# Changing a minibinder against archaeal Gar1, residue by residue

The surface of Gar1 that this binder covers is a set of strands and their neighbouring loops, mixing polar and charged groups with hydrophobic side chains. Gar1, here from Archaea, is a protein of the H/ACA RNA-protein complex. The binder has 91 residues and lays its second and third helices against that surface.

Target sequence: MIFGEKLRLLGRVKNVSHEGKLIVKADFAPAENALVVDGRKRKIGKVIKIFGPVRAPYVAIRPMRGQRALTIIGQELYIPPEGEHGKAKRRDGADRKMSRMQ

Starting binder: SNPMEDRRKRRELKKIFKEARKVQRKIARVTKGKELTPERREILRAVKNYIEMGKDIEDMARQGNLDAALEMARFNLEEFKYYLEELKKLN

This is the structural model for those sequences.
């Protein structure tokens, strides 16, 4: 049983750049530095760059430490409610931002 | 917006696309006849996906999003160049 907010589908991973960034063709423009998770709410990385129009951007994500196997290509990634307000995220305010998303 | 600057940006974008197509042709050439190992398959899948991104870059330019189109086009070109060199190392 999970108490939690709904995840917003960002899009599928199209590529992994040679520097290890995940490139997602997204359905909306997320906030800079937004947290990105998979469908099981496991942390994947953070948004570092957004290219193109707000309704159909490409989004570059810096993955968290660990391997970014090419098997992640095609995987759906999500923005959790707490990640929608990730601009200028501070550690001392993170929990309040997450609860605000309800 | 500045029509002269827009014309300059569109010219630069065309140059980048032209160079990207040259690199794509080299990728095809160095891959022809080679065994499709897991390493080559992964690289070629990434290359194919960057080629498809090029269609969206063209759409951005048609919509007047020239700075975004240039940024994405330069990013893609660097990926093509990188993967060309990786494929050469595998040969």
């Amino acid at each position: 049983m999970i108490f939690g907010e709904k995840l917003r589908l960002l899009g599928r991973v199209k590529n992994v750049s040679h520097e290890g960034k995940l490139i997602v063709k997204a359905d909306f423009a997320p906030a800079e530095n937004a947290l990105v998770v998979d469908g099981r709410k496991r942390k994947i990385g953070k948004v570092i760059k957004i290219f193109g129009p707000v309704r159909a951007p490409y989004v570059a994500i810096r993955p968290m430490r660990g391997q970014r196997a090419l098997t992640i290509i095609g995987q759906e990634l999500y923005i959790p409610p707490e990640g929608e307000h990730g601009k200028a995220k501070r550690r001392d305010g993170a929990d309040r931002k997450m609860s605000r998303m309800q | 917006s500045n029509p002269m600057e827009d014309r300059r940006k569109r010219r630069e974008l065309k140059k980048i696309f032209k160079e990207a197509r040259k690199v794509q042709r080299k990728i095809a050439r160095v891959t022809k006849g080679k065994e499709l190992t897991p390493e080559r398959r992964e690289i070629l899948r990434a290359v194919k996906n960057y080629i498809e991104m090029g269609k969206d870059i063209e759409d951005m330019a048609r919509q007047g999003n020239l700075d975004a189109a240039l940024e994405m086009a330069r990013f893609n070109l660097e990926e093509f160049k990188y993967y060309l060199e990786e494929l050469k190392k595998l040969n």

All structures and shifts in binding described here are predictions, not measurements. Each variant is built from the best design so far, the current lead, and compared with it. Changes are always to the binder, and residues of Gar1 are marked as the target's.

## T to N at position 31, E to L at position 42

Computed binding stays about level, so the starting design remains the current lead. Position 31, in helix 1, makes no lasting contact with either side chain. In helix 2, L42 rests against target L70 as E42 does, so the more hydrophobic residue finds no new partner.

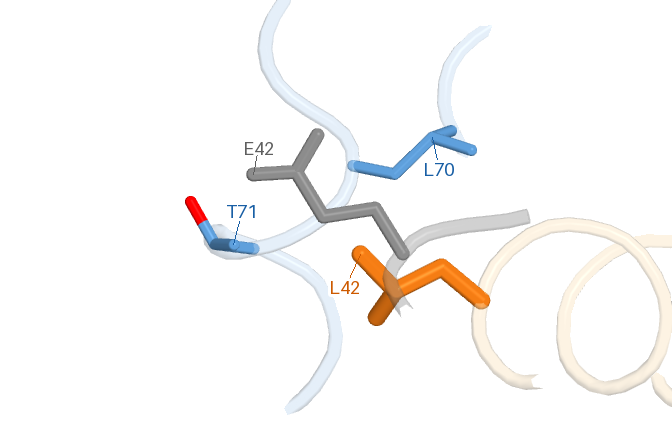
E to L at position 42 near target L70 and T71, with the old side chain gray, the new one orange and target residues blue. The close-ups each come from a single predicted structure, whose polar contacts are dashed; only those that persist from model to model count as bonds in the text.

## A to L at position 46, Y to F at position 82

Computed binding goes up, and this variant becomes the current lead. In helix 2, L46 keeps alanine's backbone hydrogen bond to target N15 and adds packing against that residue, as does nearby N49. In helix 3, F82 lies against target H18 just as tyrosine does, suggesting that the hydroxyl is dispensable. Either change could supply the gain.

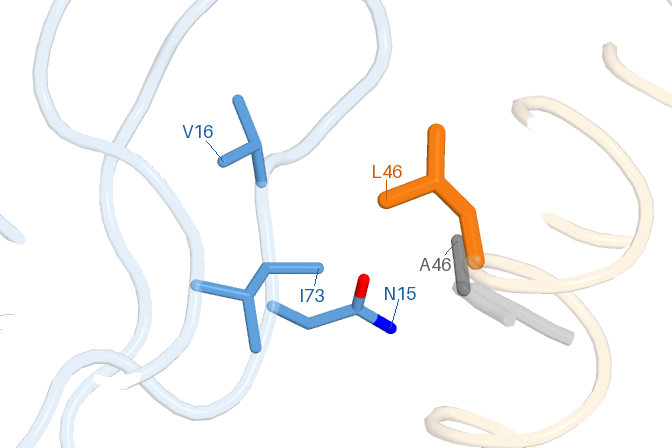
A to L at position 46, with target N15, V16 and I73.

## F to Q at position 75, E to T at position 79

This pair is expected to hurt badly, and the model cannot place the binder reliably. In the current lead, helix 3 sets F75 against target S17 and I23, while E79 touches target S17 and hydrogen-bonds to both the backbone and side chain of target H18. Glutamine lacks the hydrophobic ring, and threonine is probably too short for those bonds.

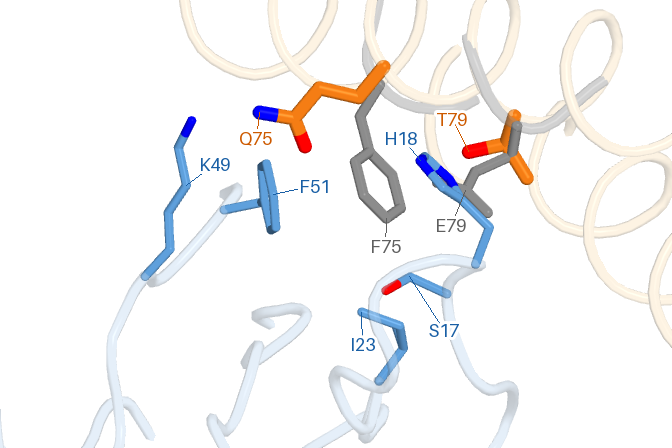
F to Q at position 75 and E to T at position 79, laid onto the earlier pose, with target S17, H18, I23, K49 and F51.

## A to L at position 68, E to K at position 71

The variant is far less likely to bind, by the model. Both positions are in helix 3. L68 meets target G52 as alanine does, but K71 loses glutamate's salt bridge to target K49 and its packing on target K49 and F51. Facing one positive charge with another is a plausible cause.

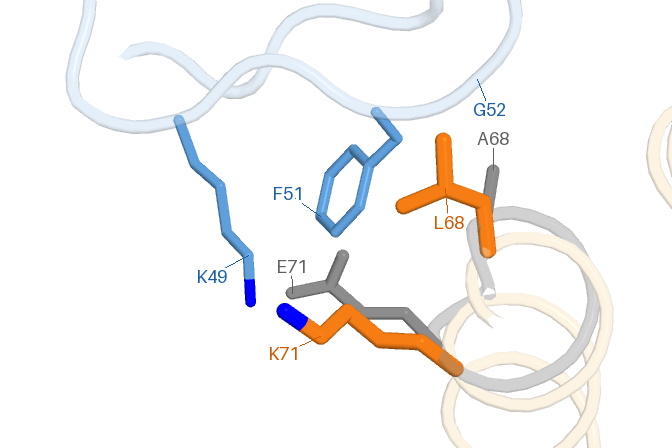
E to K at position 71 and A to L at position 68, with target K49, F51 and G52.

## Y to R at position 50, E to V at position 71

Computed binding falls sharply, and the binder shifts on the target. In helix 2, R50 hydrogen-bonds to target N15 and the V16 backbone, but loses tyrosine's packing on target N15 and its bond to the target S17 backbone. V71 still touches target F51 but cannot form the salt bridge. Binder L46 and N49 also lose hydrogen bonds, so the damage is hard to localize.

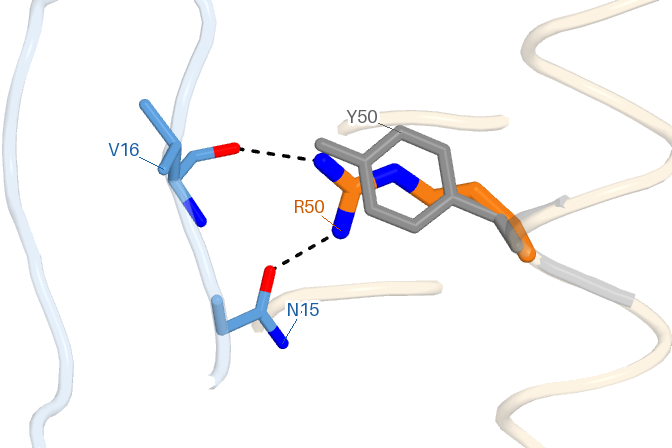
Y to R at position 50, with the old binder laid onto the new pose, near target N15 and V16.

## A to I at position 68, E to T at position 79

Predicted binding again drops steeply, with no dependable placement of the binder. Threonine once more removes the carboxylate that bonds to target H18, making it a suspect. However, branched isoleucine may also crowd the spot where A68 meets target G52.

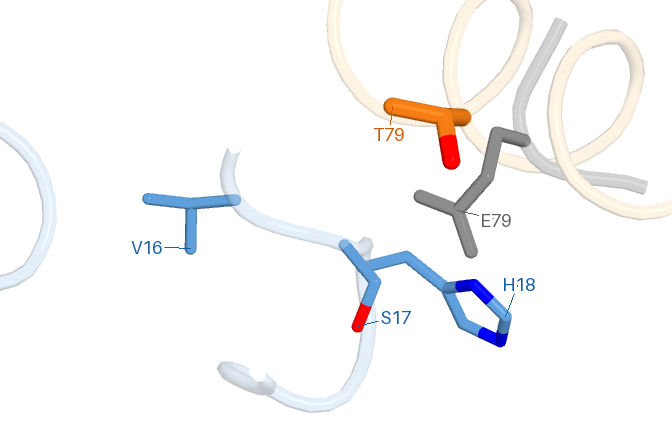
E to T at position 79, with target V16, S17 and H18.

## L to A at position 46, F to Q at position 75

Computed binding goes down. A46 retains the backbone bond to target N15, but both it and N49 stop packing there. Q75 only grazes target F51, abandoning the ring's contacts with target S17 and I23. The loss is milder than when Q75 comes with T79, which hints that T79 adds to that earlier collapse.

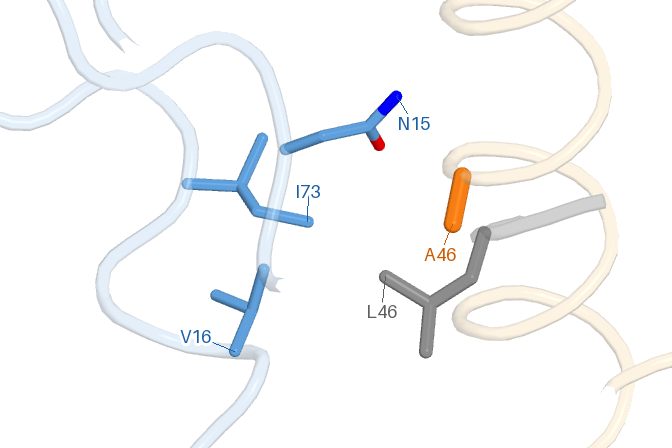
L to A at position 46, with target N15, V16 and I73.

## E to R at position 19, Y to L at position 83

These changes are expected to help, and both pass into the current lead. Position 19, in helix 1, stays clear of the target before and after. In helix 3, Y83 lies against target H18 and bonds to its backbone, whereas L83 makes no lasting contact. The contacts do not explain the gain.

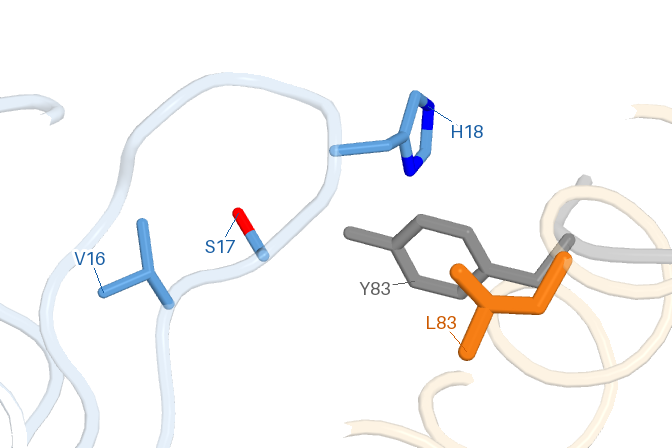
Y to L at position 83, with target V16, S17 and H18.

## E to W at position 42, A to L at position 68

By the model, binding becomes much less likely, and no trustworthy arrangement emerges. Bulkier residues replace E42, beside target L70, and A68, which just brushes target G52. Either might crowd the interface, though L68 does fit against target G52 in an earlier variant.

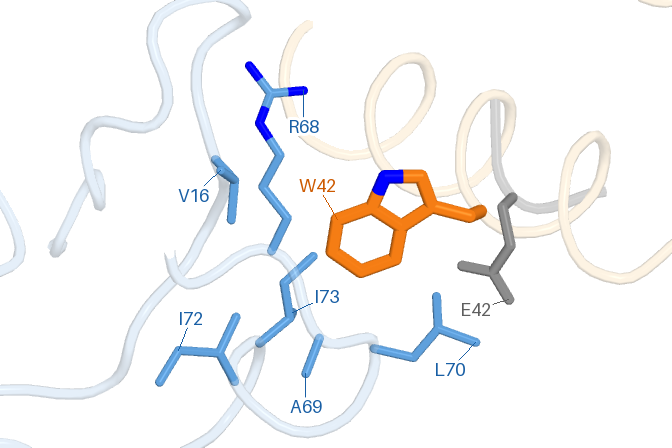
E to W at position 42, with target V16, R68, A69, L70, I72 and I73.

## M to F at position 60, E to L at position 79

Computed binding plunges, leaving the binder's position uncertain. In the current lead, M60 of helix 2 lies against target G52 and Y58, where a rigid ring may fit less easily than a flexible chain. Leucine's side chain, meanwhile, cannot reproduce the hydrogen bonds from E79 to target H18.

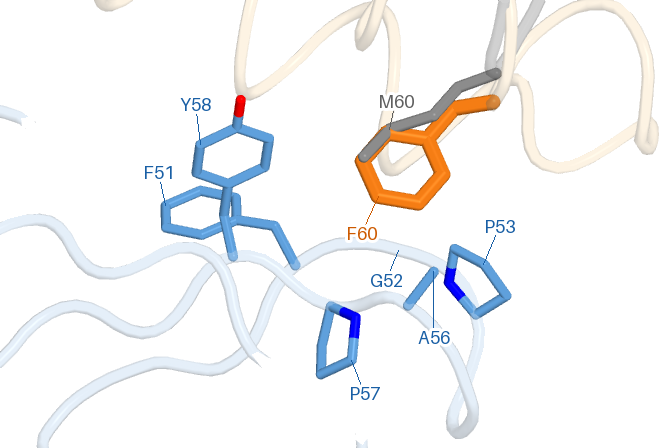
M to F at position 60, laid onto the earlier pose, with target F51, G52, P53, A56, P57 and Y58.

## L to A at position 46, N to M at position 65

Computed binding goes up, making this the current lead. A46 gives up leucine's packing on target N15 and L70 but keeps its backbone bond. In the loop between helices 2 and 3, N65 only skims target P53, whereas M65 settles against target G52 and P53. A longer, nonpolar chain suits that exposed backbone and proline ring, and is the likelier source of the gain.

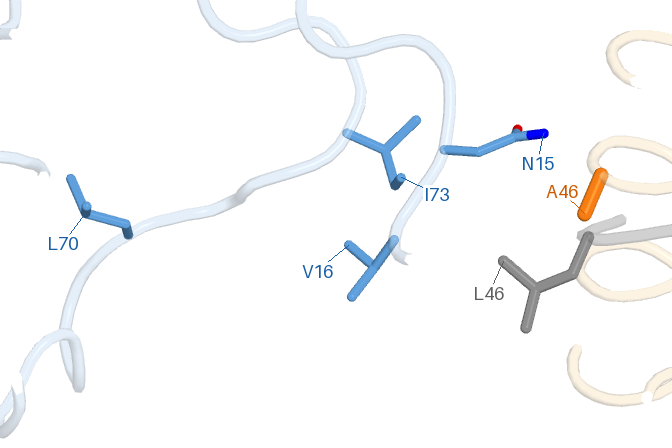
L to A at position 46, with target N15, V16, L70 and I73.

## A to R at position 68, E to N at position 79

The pair is expected to hurt. R68 gains a hydrogen bond to the target G52 backbone, but M65 loses its contact there. N79 preserves the bonds to target H18, while A46 and N49 lose theirs to target N15. The shorter, neutral asparagine may satisfy its partner only at a cost elsewhere.

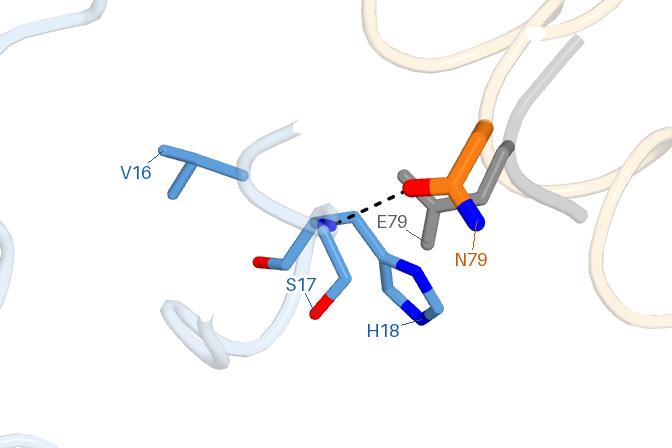
E to N at position 79, with target V16, S17 and H18.

## M to W at position 72, F to L at position 82

This variant is less likely to bind, by the model. In helix 3, M72 spans target F51 and Y58, but the larger W72 reaches only F51. L82 still meets target H18, now joined by binder L83 and E86. Those additions do not compensate, perhaps because flexible methionine fits better between the target's aromatic rings.

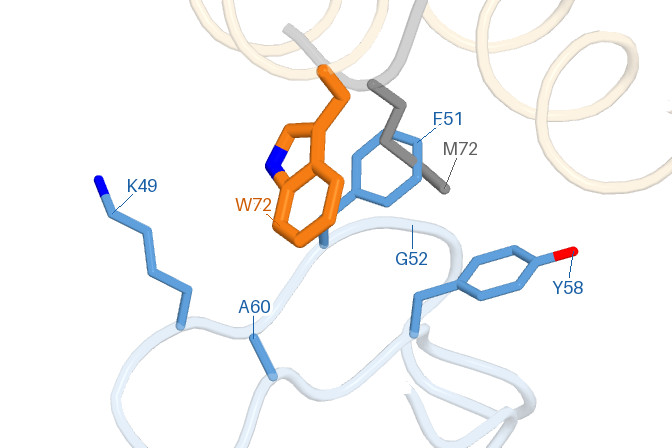
M to W at position 72, with target K49, F51, G52, Y58 and A60.

## E to L at position 42, L to Y at position 83

Predicted binding weakens. L42 trades glutamate's faint touch on target I73 for packing on target L70. Y83, unlike leucine, also reaches target L70 and bonds to the target V16 backbone. Yet A46 and N49 lose their bonds to target N15. Since L42 appears earlier in a neutral variant, tyrosine is the likelier culprit.

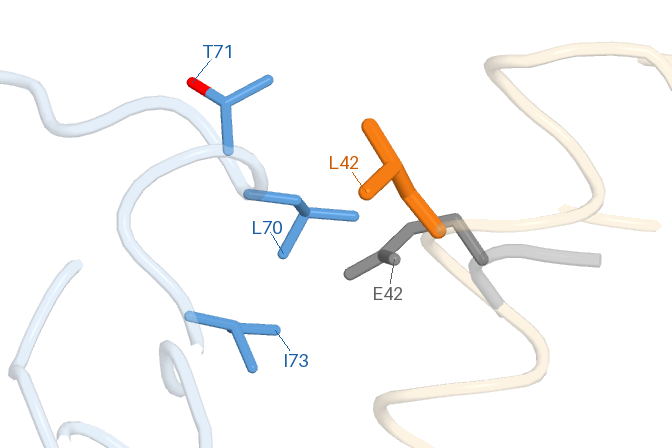
E to L at position 42, with target L70, T71 and I73.

## E to N at position 79, L to Y at position 83

Computed binding goes down a long way. N79 keeps the bond to the target H18 backbone but loses the side-chain bond and the packing on that residue. Y83 again bonds to the target V16 backbone, and N49 again loses its bond to target N15. The larger drop than with L42 and Y83 points toward position 79.

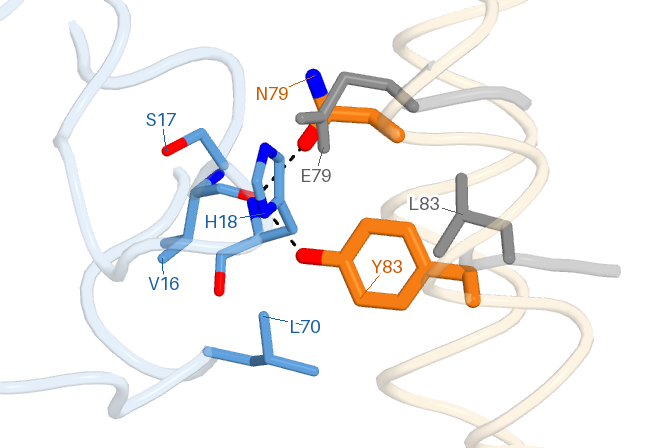
E to N at position 79 and L to Y at position 83, with target V16, S17, H18 and L70.

## E to L at position 42, E to N at position 79

The model expects these changes to hurt severely. L42 meets target L70, and N79 holds the hydrogen bonds to target H18 without glutamate's packing there. A46 and N49 lose their bonds to target N15, and M65 leaves target G52. Keeping the local bonds does not seem enough to replace glutamate.

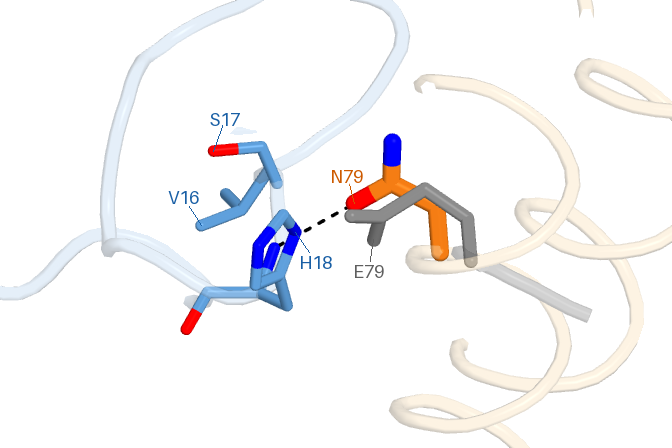
E to N at position 79, with target V16, S17 and H18.

## M to W at position 53, E to Y at position 79

Binding is far less likely, by the model, which finds no convincing way to seat this variant. In the current lead, M53 of helix 2 rests on target Y58 and E79 engages target S17 and H18. Large rings could obstruct either site, and tyrosine also removes the negative charge.

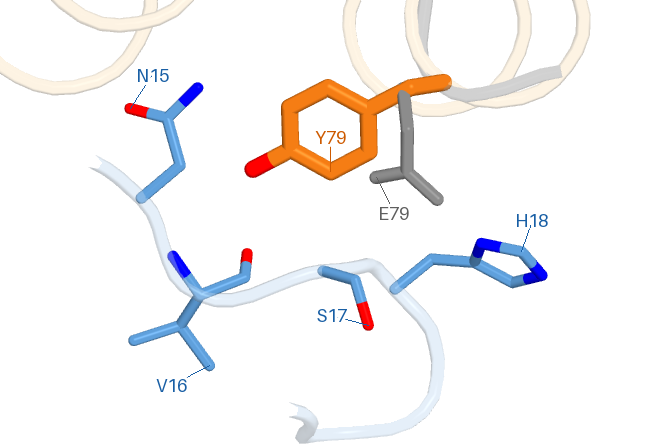
E to Y at position 79, laid onto the earlier pose, with target N15, V16, S17 and H18.

## E to N at position 71, E to N at position 79

Computed binding suffers a large loss. N71 lets go of target K49 and F51, while N79 keeps its bonds to target H18 but no longer packs on target S17 or H18. A new salt bridge from binder E52 to target K14 does not make up for this. Both sites appear to want glutamate's length and charge.

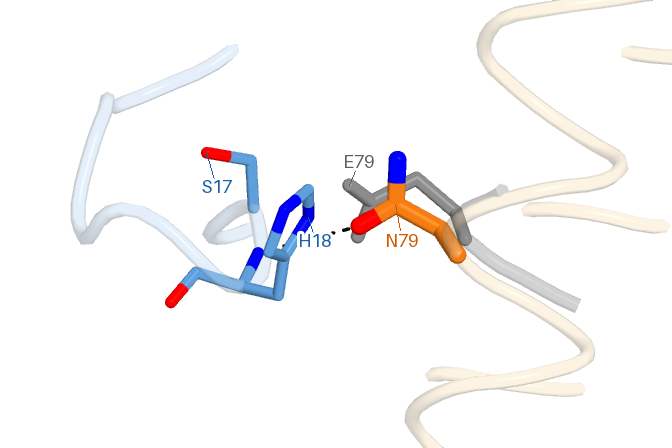
E to N at position 79, with target S17 and H18.

## R to F at position 45, F to T at position 75

A steep fall in binding is predicted. In helix 2, F45 keeps arginine's packing on target I73 but cannot supply its hydrogen bonds to target N15 and the K14 backbone. A46 and N49 lose their bonds to target N15 too. Small T75 no longer reaches target S17 or I23, so both changes may contribute.

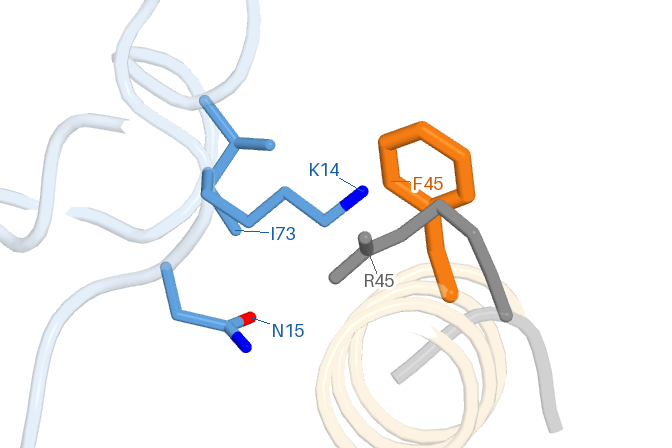
R to F at position 45, with target K14, N15 and I73.

## The final design and what Gar1 wants

The best design overall is the variant that introduces M65. It differs from the start by E to R at position 19, N to M at position 65, Y to F at position 82 and Y to L at position 83. Its computed binding is far better than the start's, and its interface is modelled with confidence.

Final binder: SNPMEDRRKRRELKKIFKRARKVQRKIARVTKGKELTPERREILRAVKNYIEMGKDIEDMARQGMLDAALEMARFNLEEFKFLLEELKKLN

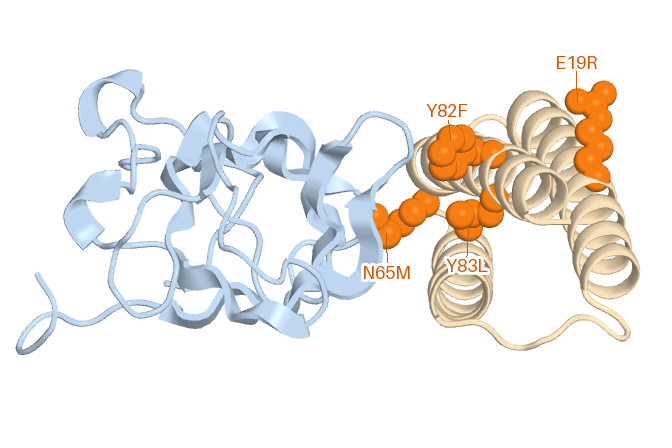
The final complex, with the target pale blue, the binder pale orange and side chains that differ from the start as orange spheres.

Because the changes come in pairs, each residue's role is an inference. On helix 3, the predictions favor glutamate at position 71 for target K49, glutamate at 79 for target H18, and phenylalanine at 75 over target S17 and I23. Every variant replacing one of these fares worse.

On helix 2, they favor keeping R45, the backbone of position 46 and N49 hydrogen-bonded to the target's K14 and N15 stretch, with Y50 packed alongside. D56, never varied, pairs with target K25 and Y58. Flexible methionines at 53, 60, 65 and 72 cover the target's F51, G52, P53 and Y58 patch, while F82 rests on target H18.

The predictions weigh against large rings at 53, 60 and 72, against enlarging A68, and against returning tyrosine to 83. An added contact is a poor trade when it comes with the loss of those the binder already holds.